Interviewer: How does a small helical binder grip a surface where flat, nonpolar patches lie beside acidic side chains that are costly to strip of water? The target is a tail protein from Pseudomonadota.

Target sequence: MNNDTQNSAIIELDEPIKRGDNFITSLTVRKPKAGALRGISLIELANLNVSALQIVLPRITEPTLTAHDIANMDPADLLAVGAEVAGFLASKADRLSVSPAK

Starting minibinder: SKKEENLKIFKSFIKKLLRRAGLDVDYEEIIKEVESVIDGSPKSEIKDKLAEALKKLLSEKGADKIAIQEIIAKAKIAANFLIQ

Backbone model:
């Protein structure tokens, strides 16, 4: 989009996820909308709670991750994905504080 | 223990950040300092002390300022994994 709003992040996996004879080597994680957050504590998600991530990630990843994929994911890769999700939830003001001149 | 496992995961995450930033350095000094901050700091101070340590070490190793900001921002968010 031409307004610099970030609606997704690309994460390269250190440990590719096996999918049959192929591997998922990177993920696109979309900014979750209210519907994707149904049934999830925002505080737990912001704190990178694994149970919260296991619920939200199938809703917002491309390729779509399954519960099996997430359960077998390298934990450092999972933390990297979780940090992007939590970053989407962070206040826009926090991101703009890097340029407080306005 | 769960605390030891979480620290191992966090250290692996920091290595991933450094590798993706393309730093041509030995990561061990940075990882050792990260561990020292986490083990030696009250939970309320971990994010700030982690940011200070990373900024100092990455600057000394010649990392780009924008890359340093991105690494720090992601490390502070991921530190929530340890603090809760």
């Amino acid at each position: 989009m031409n307004n610099d709003t970030q609606n997704s992040a690309i994460i390269e996996l250190d440990e590719p996820i096996k999918r049959g004879d192929n591997f998922i080597t990177s993920l696109t994680v979309r900014k979750p909308k209210a519907g994707a957050l149904r049934g999830i504590s925002l505080i737990e998600l912001a704190n990178l709670n694994v149970s919260a991530l296991q619920i939200v990630l199938p809703r917002i990843t491309e390729p779509t991750l399954t519960a099996h994929d997430i359960a077998n994911m390298d934990p450092a890769d999972l933390l990297a994905v979780g940090a992007e999700v939590a970053g989407f939830l962070a206040s826009k003001a926090d991101r703009l504080s890097v340029s407080p001149a306005k | 223990s769960k605390k030891e496992e979480n620290l191992k995961i966090f250290k692996s995450f920091i290595k991933k950040l450094l590798r993706r930033a393309g730093l041509d350095v030995d990561y061990e000094e940075i990882i050792k300092e990260v561990e020292s901050v986490i083990d030696g700091s009250p939970k309320s101070e971990i994010k700030d002390k982690l940011a200070e340590a990373l900024k100092k070490l990455l600057s000394e190793k010649g990392a780009d300022k924008i890359a340093i900001q991105e690494i720090i921002a992601k490390a502070k968010i991921a530190a929530n994994f340890l603090i809760q």

Designer: It has to match shape and charge together. All structures and outcomes here are computed rather than measured, with changes in binding inferred from how a model rates each predicted interface. Substitutions are always in the binder, and the residues they touch are the target's.

Interviewer: Take Ile9Met + Phe10Leu + Phe13Trp + Ala78Gly. In helix 1, Ile9 rests on target Pro75 and Leu79, Phe10 grazes Leu79, and Phe13 covers Leu79 and Ala80. Ala78, in helix 4, also meets Leu79.

Designer: This ranks far worse. Trp13 reaches Ala83, but the binder shifts and its Lys16 loses target Glu12, Asp77 and Ala80. Reshaping this nonpolar cluster may displace the neighbouring polar contacts.

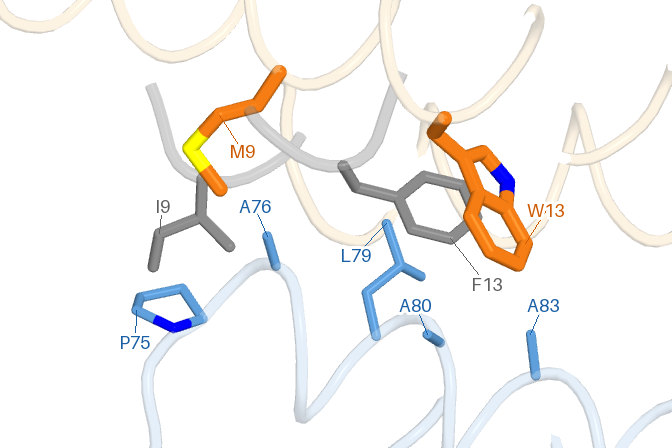
Phe13Trp and Ile9Met near target Pro75 and Leu79, with old side chains gray, new ones orange and target residues blue. Dashes in these pictures mark polar contacts in a single prediction; a bond that most other predictions lack is treated as absent in the text.

Interviewer: What about Phe13Tyr + Ala73Phe + Lys74Met? In helix 4, Ala73 has no stable partner, while Lys74 forms a salt bridge with target Glu84.

Designer: The ranking is essentially unchanged, so the starting design stays. Tyr13 adds Ala83, Phe73 finds Gly87 and Ala90, and Met74 lies against Ala83 and Glu84. The added packing may offset the lost charge pair.

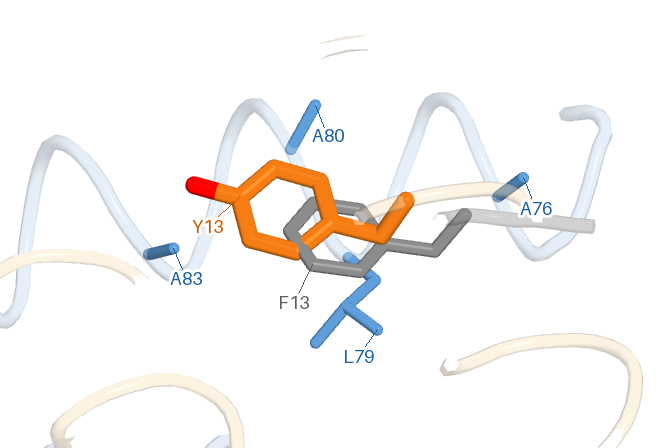
Phe13Tyr beside target Leu79, Ala80 and Ala83.

Interviewer: And Ile9Tyr + Arg20Tyr + Lys74Tyr + Asn80Trp? Arg20 skims target Ile10 and Glu12, and Asn80 hydrogen-bonds to the Ala46 backbone.

Designer: Far worse, and the model cannot place the binder reliably. So many new rings could crowd the interface, though no contacts are available to confirm that.

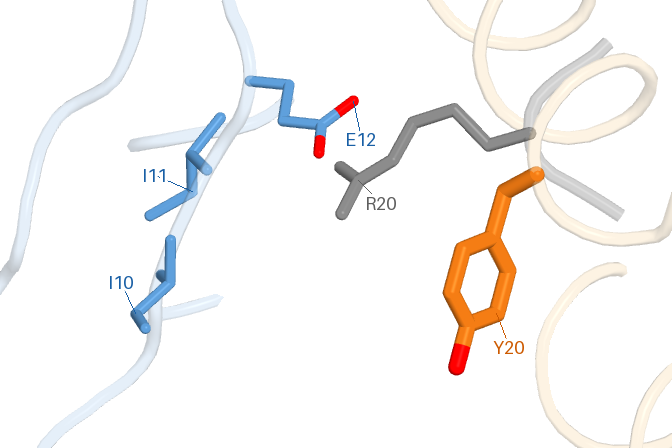
Arg20Tyr, overlaid on the earlier pose, near target Ile10 and Glu12.

Interviewer: Consider Phe13Tyr + Lys16Met + Lys74Met. Lys16, in helix 1, pairs with target Asp14 and Asp77 and hydrogen-bonds to the Glu12 backbone.

Designer: It ranks far worse, with no dependable binding geometry. The other two substitutions are tolerated alongside Ala73Phe, so suspicion falls on Lys16Met, which removes a positive charge from between acids.

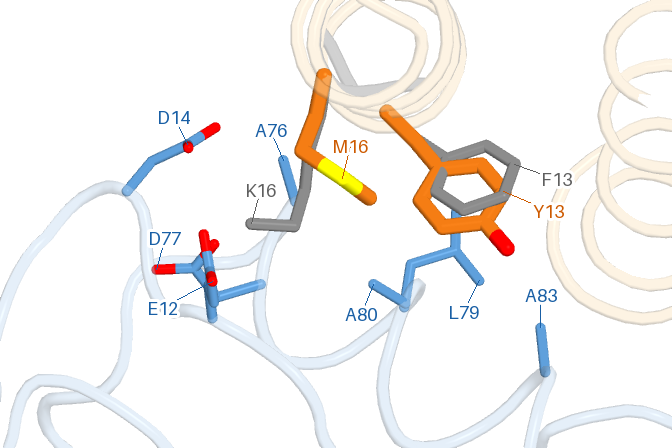
Lys16Met and Phe13Tyr, overlaid on the earlier pose, near target Asp14, Asp77 and Leu79.

Interviewer: How does Ser12Arg + Lys16Arg + Arg19Gln fare? Along helix 1, Ser12 brushes target Ala76 and Arg19 pairs with Asp14.

Designer: It ranks worse. Arg12 gains a salt bridge to Asp74, but Arg16 keeps only Asp14 and Gln19 has no lasting partner. Arginine's broad tip may fit poorly where lysine's compact one sits.

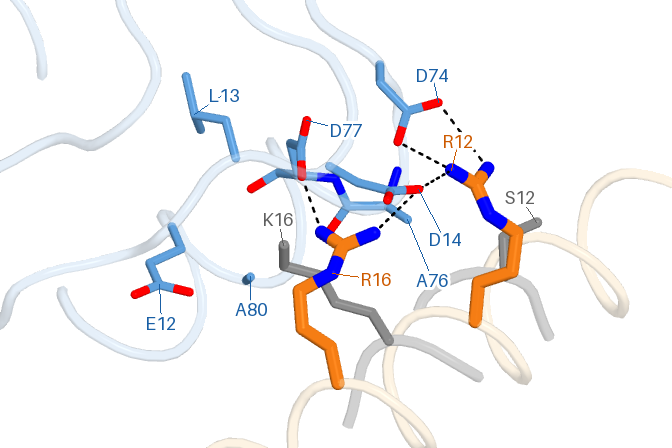
Lys16Arg and Ser12Arg among target Asp14, Asp74 and Asp77.

Interviewer: Then Ser12Arg + Lys55Tyr + Ala73Phe + Ala78Gly? Lys55, in helix 3, has no regular target contact.

Designer: This ranks better and becomes the running best. Arg12 bridges Asp14 and Asp74, Tyr55 meets Pro100, and Phe73 spreads over Gly87, Ala90, Arg95 and Val98. The pose shifts, pairing binder Glu70 with target Arg95 while giving up backbone hydrogen bonds at target Ala46 and Asn47. Broader coverage probably helps, but no substitution earns the credit alone.

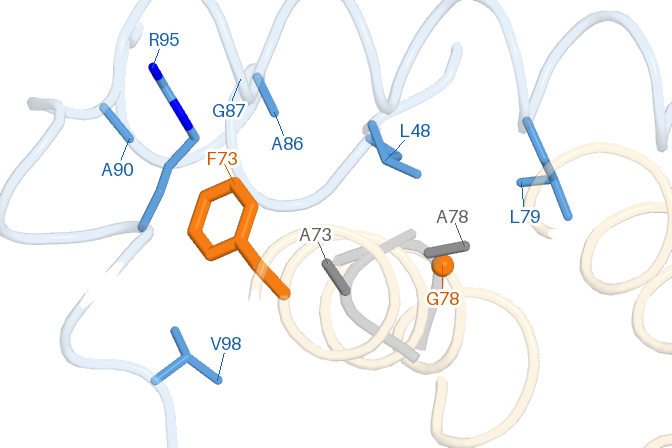
Ala73Phe and Ala78Gly with target Leu48, Gly87, Ala90 and Val98.

Interviewer: On that design, what of Ile9Thr + Lys16Met + Gln69Glu + Asn80Gln? Ile9 now touches target Pro75 and Ala76. In helix 4, Gln69 hydrogen-bonds to the Leu96 backbone and Asn80 to Asn47.

Designer: The ranking drops. Thr9 keeps its neighbours, but Glu69 and Gln80 lose theirs. Met16 occupies lysine's place without its salt bridges or hydrogen bond, suggesting that shape alone is insufficient there.

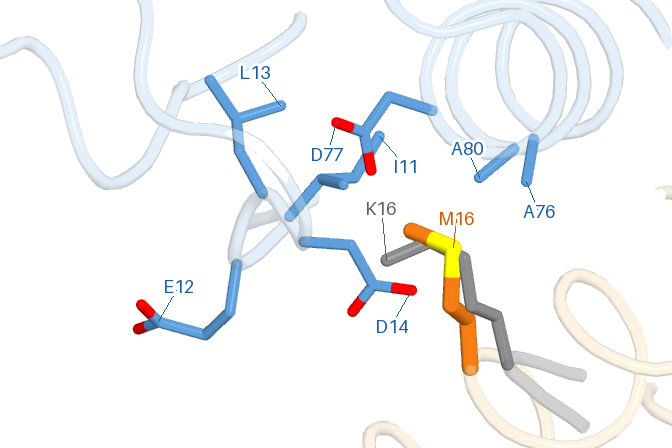
Lys16Met near target Glu12, Asp14 and Asp77.

Interviewer: Next is Lys16Glu + Glu52Gln + Gln69Met + Glu70Thr. Glu52, in helix 3, has no steady partner, and Glu70 has its bridge to target Arg95.

Designer: That ranks far worse. Glu16 puts negative charge near Asp14, Asp74 and Asp77, and Thr70 lets go of Arg95. Repulsion likely outweighs the new contacts of Gln52 with Pro100 and Met69 with Val98.

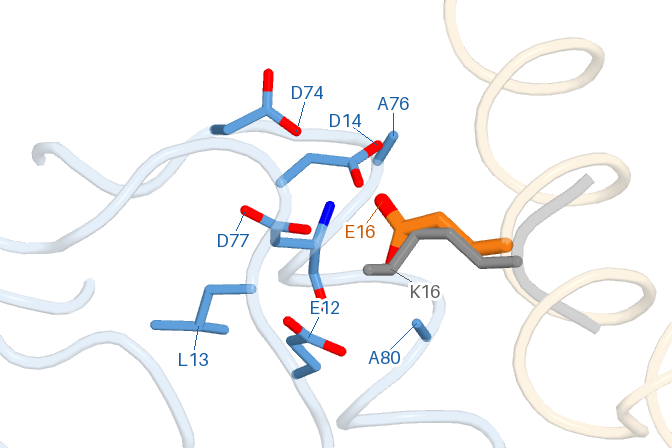
Lys16Glu facing target Asp14, Asp74 and Asp77.

Interviewer: What happens with Ile9Leu + Phe73Leu + Lys76Leu + Asn80Tyr? Phe73 covers the patch around target Ala90, and Lys76, in helix 4, just reaches Val98 and Ser99.

Designer: The variant ranks much worse. Leu73 loses Gly87, and binder Arg20 loses a hydrogen bond to target Ile10, although Leu76 meets Val98 and Tyr80 meets Asn47. A flat ring may suit that patch better, but these modest changes don't explain so large a fall.

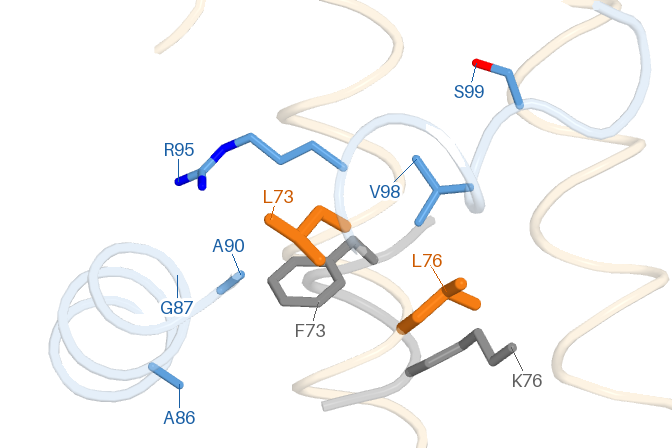
Phe73Leu and Lys76Leu near target Gly87, Ala90 and Val98.

Interviewer: And Lys11Leu + Asp48Glu + Ala51Ser + Gln69Lys? Lys11 in helix 1 and Ala51 in helix 3 lack stable contacts, while Asp48, also in helix 3, touches target Ala101.

Designer: It ranks about level, leaving the running best in place. Leu11 stays unengaged, Glu48 meets Pro100, Ser51 grazes Val98, and Lys69 lies along Leu96 and Val98. This edge seems tolerant.

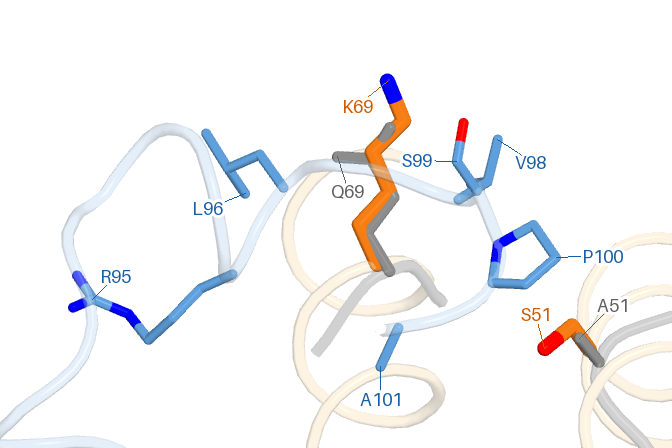
Gln69Lys and Ala51Ser near target Leu96, Val98 and Pro100.

Interviewer: How about Ile9Val + Arg12His + Ala51Glu, where Arg12 spans target Asp14 and Asp74?

Designer: Worse than the running best. Val9 keeps the same partners and Glu51 hydrogen-bonds to the Ser99 backbone. His12 hydrogen-bonds to Asp14, but the salt bridges disappear, probably because histidine is shorter and mostly neutral.

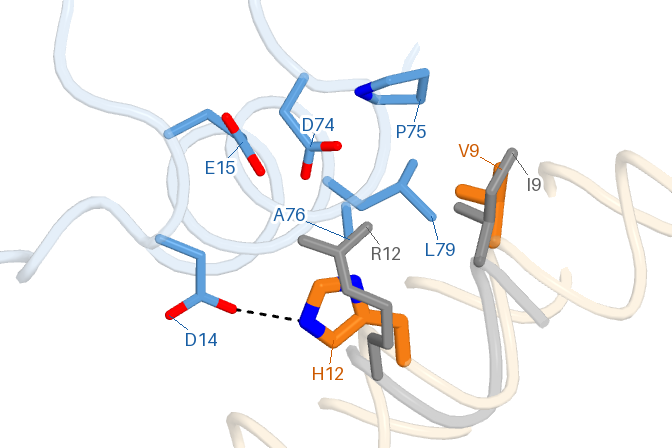
Arg12His and Ile9Val near target Asp14, Asp74 and Pro75.

Interviewer: Take Arg19Tyr + Phe73Arg + Gly78Lys. Arg19 pairs with target Asp14, Phe73 touches Arg95 and its neighbours, and Gly78 lightly contacts Leu48.

Designer: It ranks far worse, and its placement is uncertain. Plausibly, removing a salt bridge while pushing charges toward nonpolar surface and target Arg95 disturbs both helices.

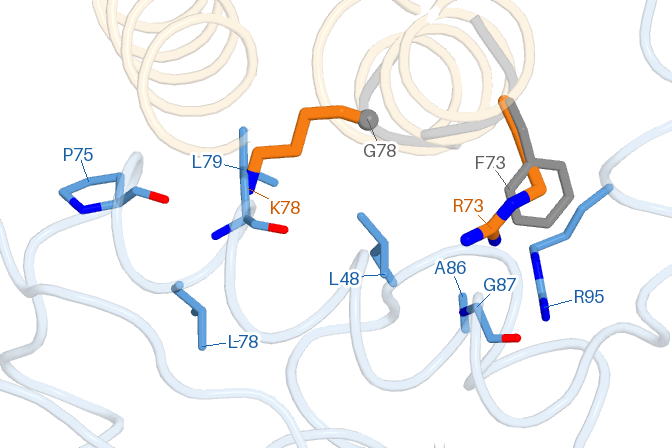
Phe73Arg and Gly78Lys, overlaid on the earlier pose, near target Leu48, Leu79 and Arg95.

Interviewer: What about Gln69Ile + Lys74Met + Asn80Gln, all in helix 4? The old residues engage target Leu96, Glu84 and Asn47, respectively.

Designer: The ranking improves, and all three carry forward. Ile69 settles against Val98, Met74 against Ala83 and Glu84, and Gln80 both hydrogen-bonds to Asn47 and leans on it. Binder Gln84 regains the Asn47 backbone. Nonpolar packing may repay the lost salt bridge, though Met74 and Gln80 each also appear in variants that rank worse.

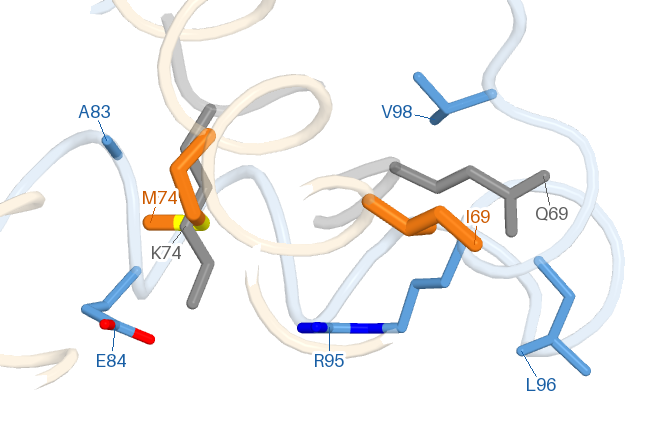
Lys74Met and Gln69Ile with target Ala83, Glu84 and Val98.

Interviewer: From there, Phe13Ile + Ile77Tyr + Gly78Phe? Phe13 covers target Leu79, Ala80 and Ala83. Ile77, in helix 4, sits on Ala83 and Ala86, and Gly78 skims Leu48 and Leu79.

Designer: This ranks far worse, and the model finds no convincing arrangement. Helix 4 may lack room for those rings, while isoleucine may cover less surface than Phe13.

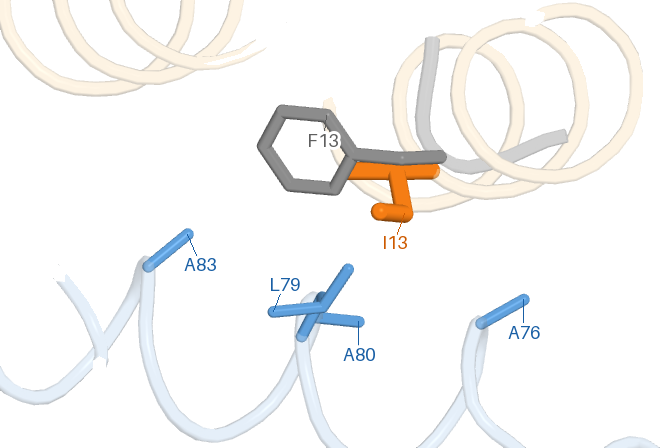
Phe13Ile beside target Leu79, Ala80 and Ala83.

Interviewer: Consider Ile9Trp + Asp48Thr + Glu70Arg. Ile9 rests on target Pro75 and Ala76, Asp48 now has no stable partner, and Glu70 pairs with Arg95.

Designer: The ranking falls sharply, with no trustworthy pose. Tryptophan may be too bulky, and Arg70 could repel Arg95, but the effects can't be separated.

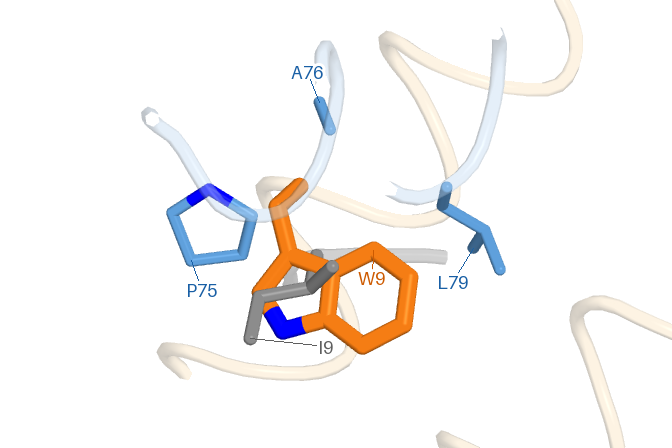
Ile9Trp near target Pro75, Ala76 and Leu79.

Interviewer: And Ile71Val + Ile72Ala + Gln84Asn? In helix 4, Ile71 has no target partner and Ile72 touches Val98. Gln84, at the binder's tail, hydrogen-bonds to the Asn47 backbone.

Designer: It ranks better, giving a new running best. Ala72 and Asn84 keep those contacts, while binder Ala51 reaches target Val98 and Tyr55 rests on Ser99. Smaller side chains may let helix 3 approach. Yet binder Glu70 now lies near target Glu84, a like charge, so the contacts only partly explain the gain.

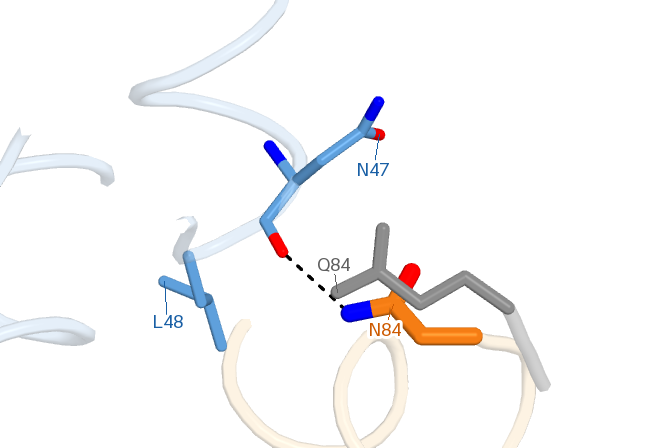
Gln84Asn beside target Asn47 and Leu48.

Interviewer: What of Arg12Ile + Tyr55Phe + Ile66Leu + Phe73Asp? Arg12 holds its aspartates, Tyr55 hydrogen-bonds to target Ser99, Ile66 in helix 4 has no partner, and Phe73 stretches from Gly87 to Val98.

Designer: That one ranks worse. Ile12 keeps only Ala76, and Phe55 loses contact. Asp73 forms a salt bridge with Arg95, apparently too little to replace the lost charge pairs and ring packing.

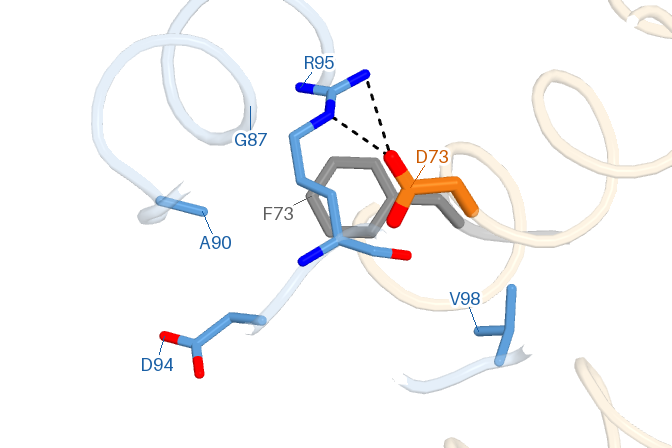
Phe73Asp near target Gly87, Ala90, Arg95 and Val98.

Interviewer: Then Phe10Arg + Lys16Arg + Arg20Tyr? Phe10 grazes target Leu79 and Lys16 sits between Asp14 and Asp77. Arg20 now hydrogen-bonds to the Ile10 backbone and pairs with Glu84.

Designer: It comes out far worse, with the binder's position unresolved. Tyrosine cannot keep that salt bridge, arginine again may misfit at 16, and Arg10 might unsettle the binder's own packing.

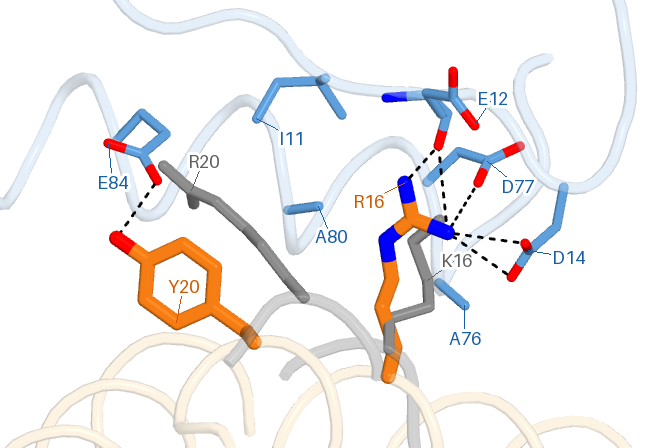
Lys16Arg and Arg20Tyr, overlaid on the earlier pose, near target Asp14, Asp77 and Glu84.

Interviewer: How does Arg12Leu + Met74Ile + Phe81Asp do? Arg12 bridges target Asp14 and Asp74, Met74 lies on Ala83 and Glu84, and Phe81, in helix 4, rests on Leu79.

Designer: It ranks far worse and yields no reliable complex. Taking charge away from the aspartates while putting charge against a leucine probably mismatches both surfaces.

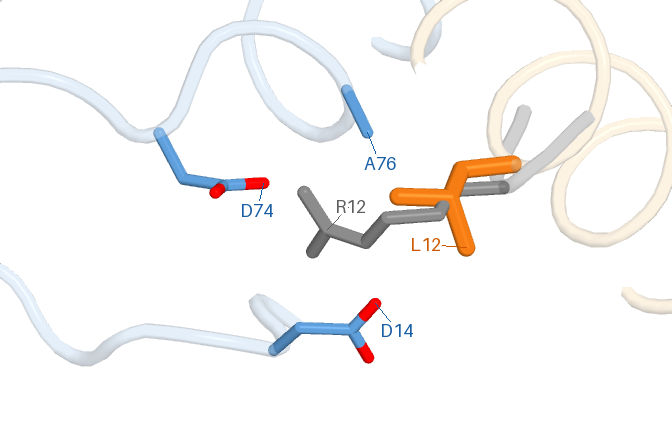
Arg12Leu near target Asp14, Asp74 and Ala76.

Interviewer: Which design is best overall?

Designer: The one combining Ser12Arg + Lys55Tyr + Gln69Ile + Ile71Val + Ile72Ala + Ala73Phe + Lys74Met + Ala78Gly + Asn80Gln + Gln84Asn. It ranks far better than the start, with a confidently predicted interface.

Its sequence: SKKEENLKIFKRFIKKLLRRAGLDVDYEEIIKEVESVIDGSPKSEIKDKLAEALYKLLSEKGADKIAIIEVAFMAKIGAQFLIN

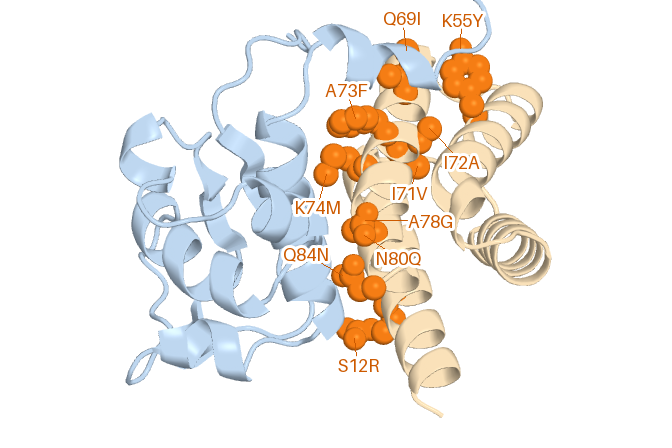
The whole final complex, with the target pale blue, the binder pale orange and side chains that differ from the start as orange spheres.

Interviewer: So what does this target want from a binder?

Designer: The predictions favor positive charge along helix 1: Arg12, Lys16 and Arg19 against target Asp14, Asp74 and Asp77, and Arg20 toward Glu84. Every variant replacing Lys16 ranks worse, even with arginine, though always alongside other substitutions.

They also favor nonpolar coverage, with binder Ile9, Phe13, Met74, Ile77 and Phe81 along the target helix from Pro75 to Ala83. Binder Phe73 lays a ring over target Gly87 and Ala90, while Ile69 and the small Ala51 and Ala72 surround target Val98. At the edges, binder Tyr55 and Asn84 supply hydrogen bonds to target Ser99 and Asn47.

They disfavor acidic or neutral replacements facing the aspartates, charges on the nonpolar patches, and bulky side chains at binder positions 9, 77 and 78. Because the substitutions come in groups, these patterns are firmer than the verdict on any single residue.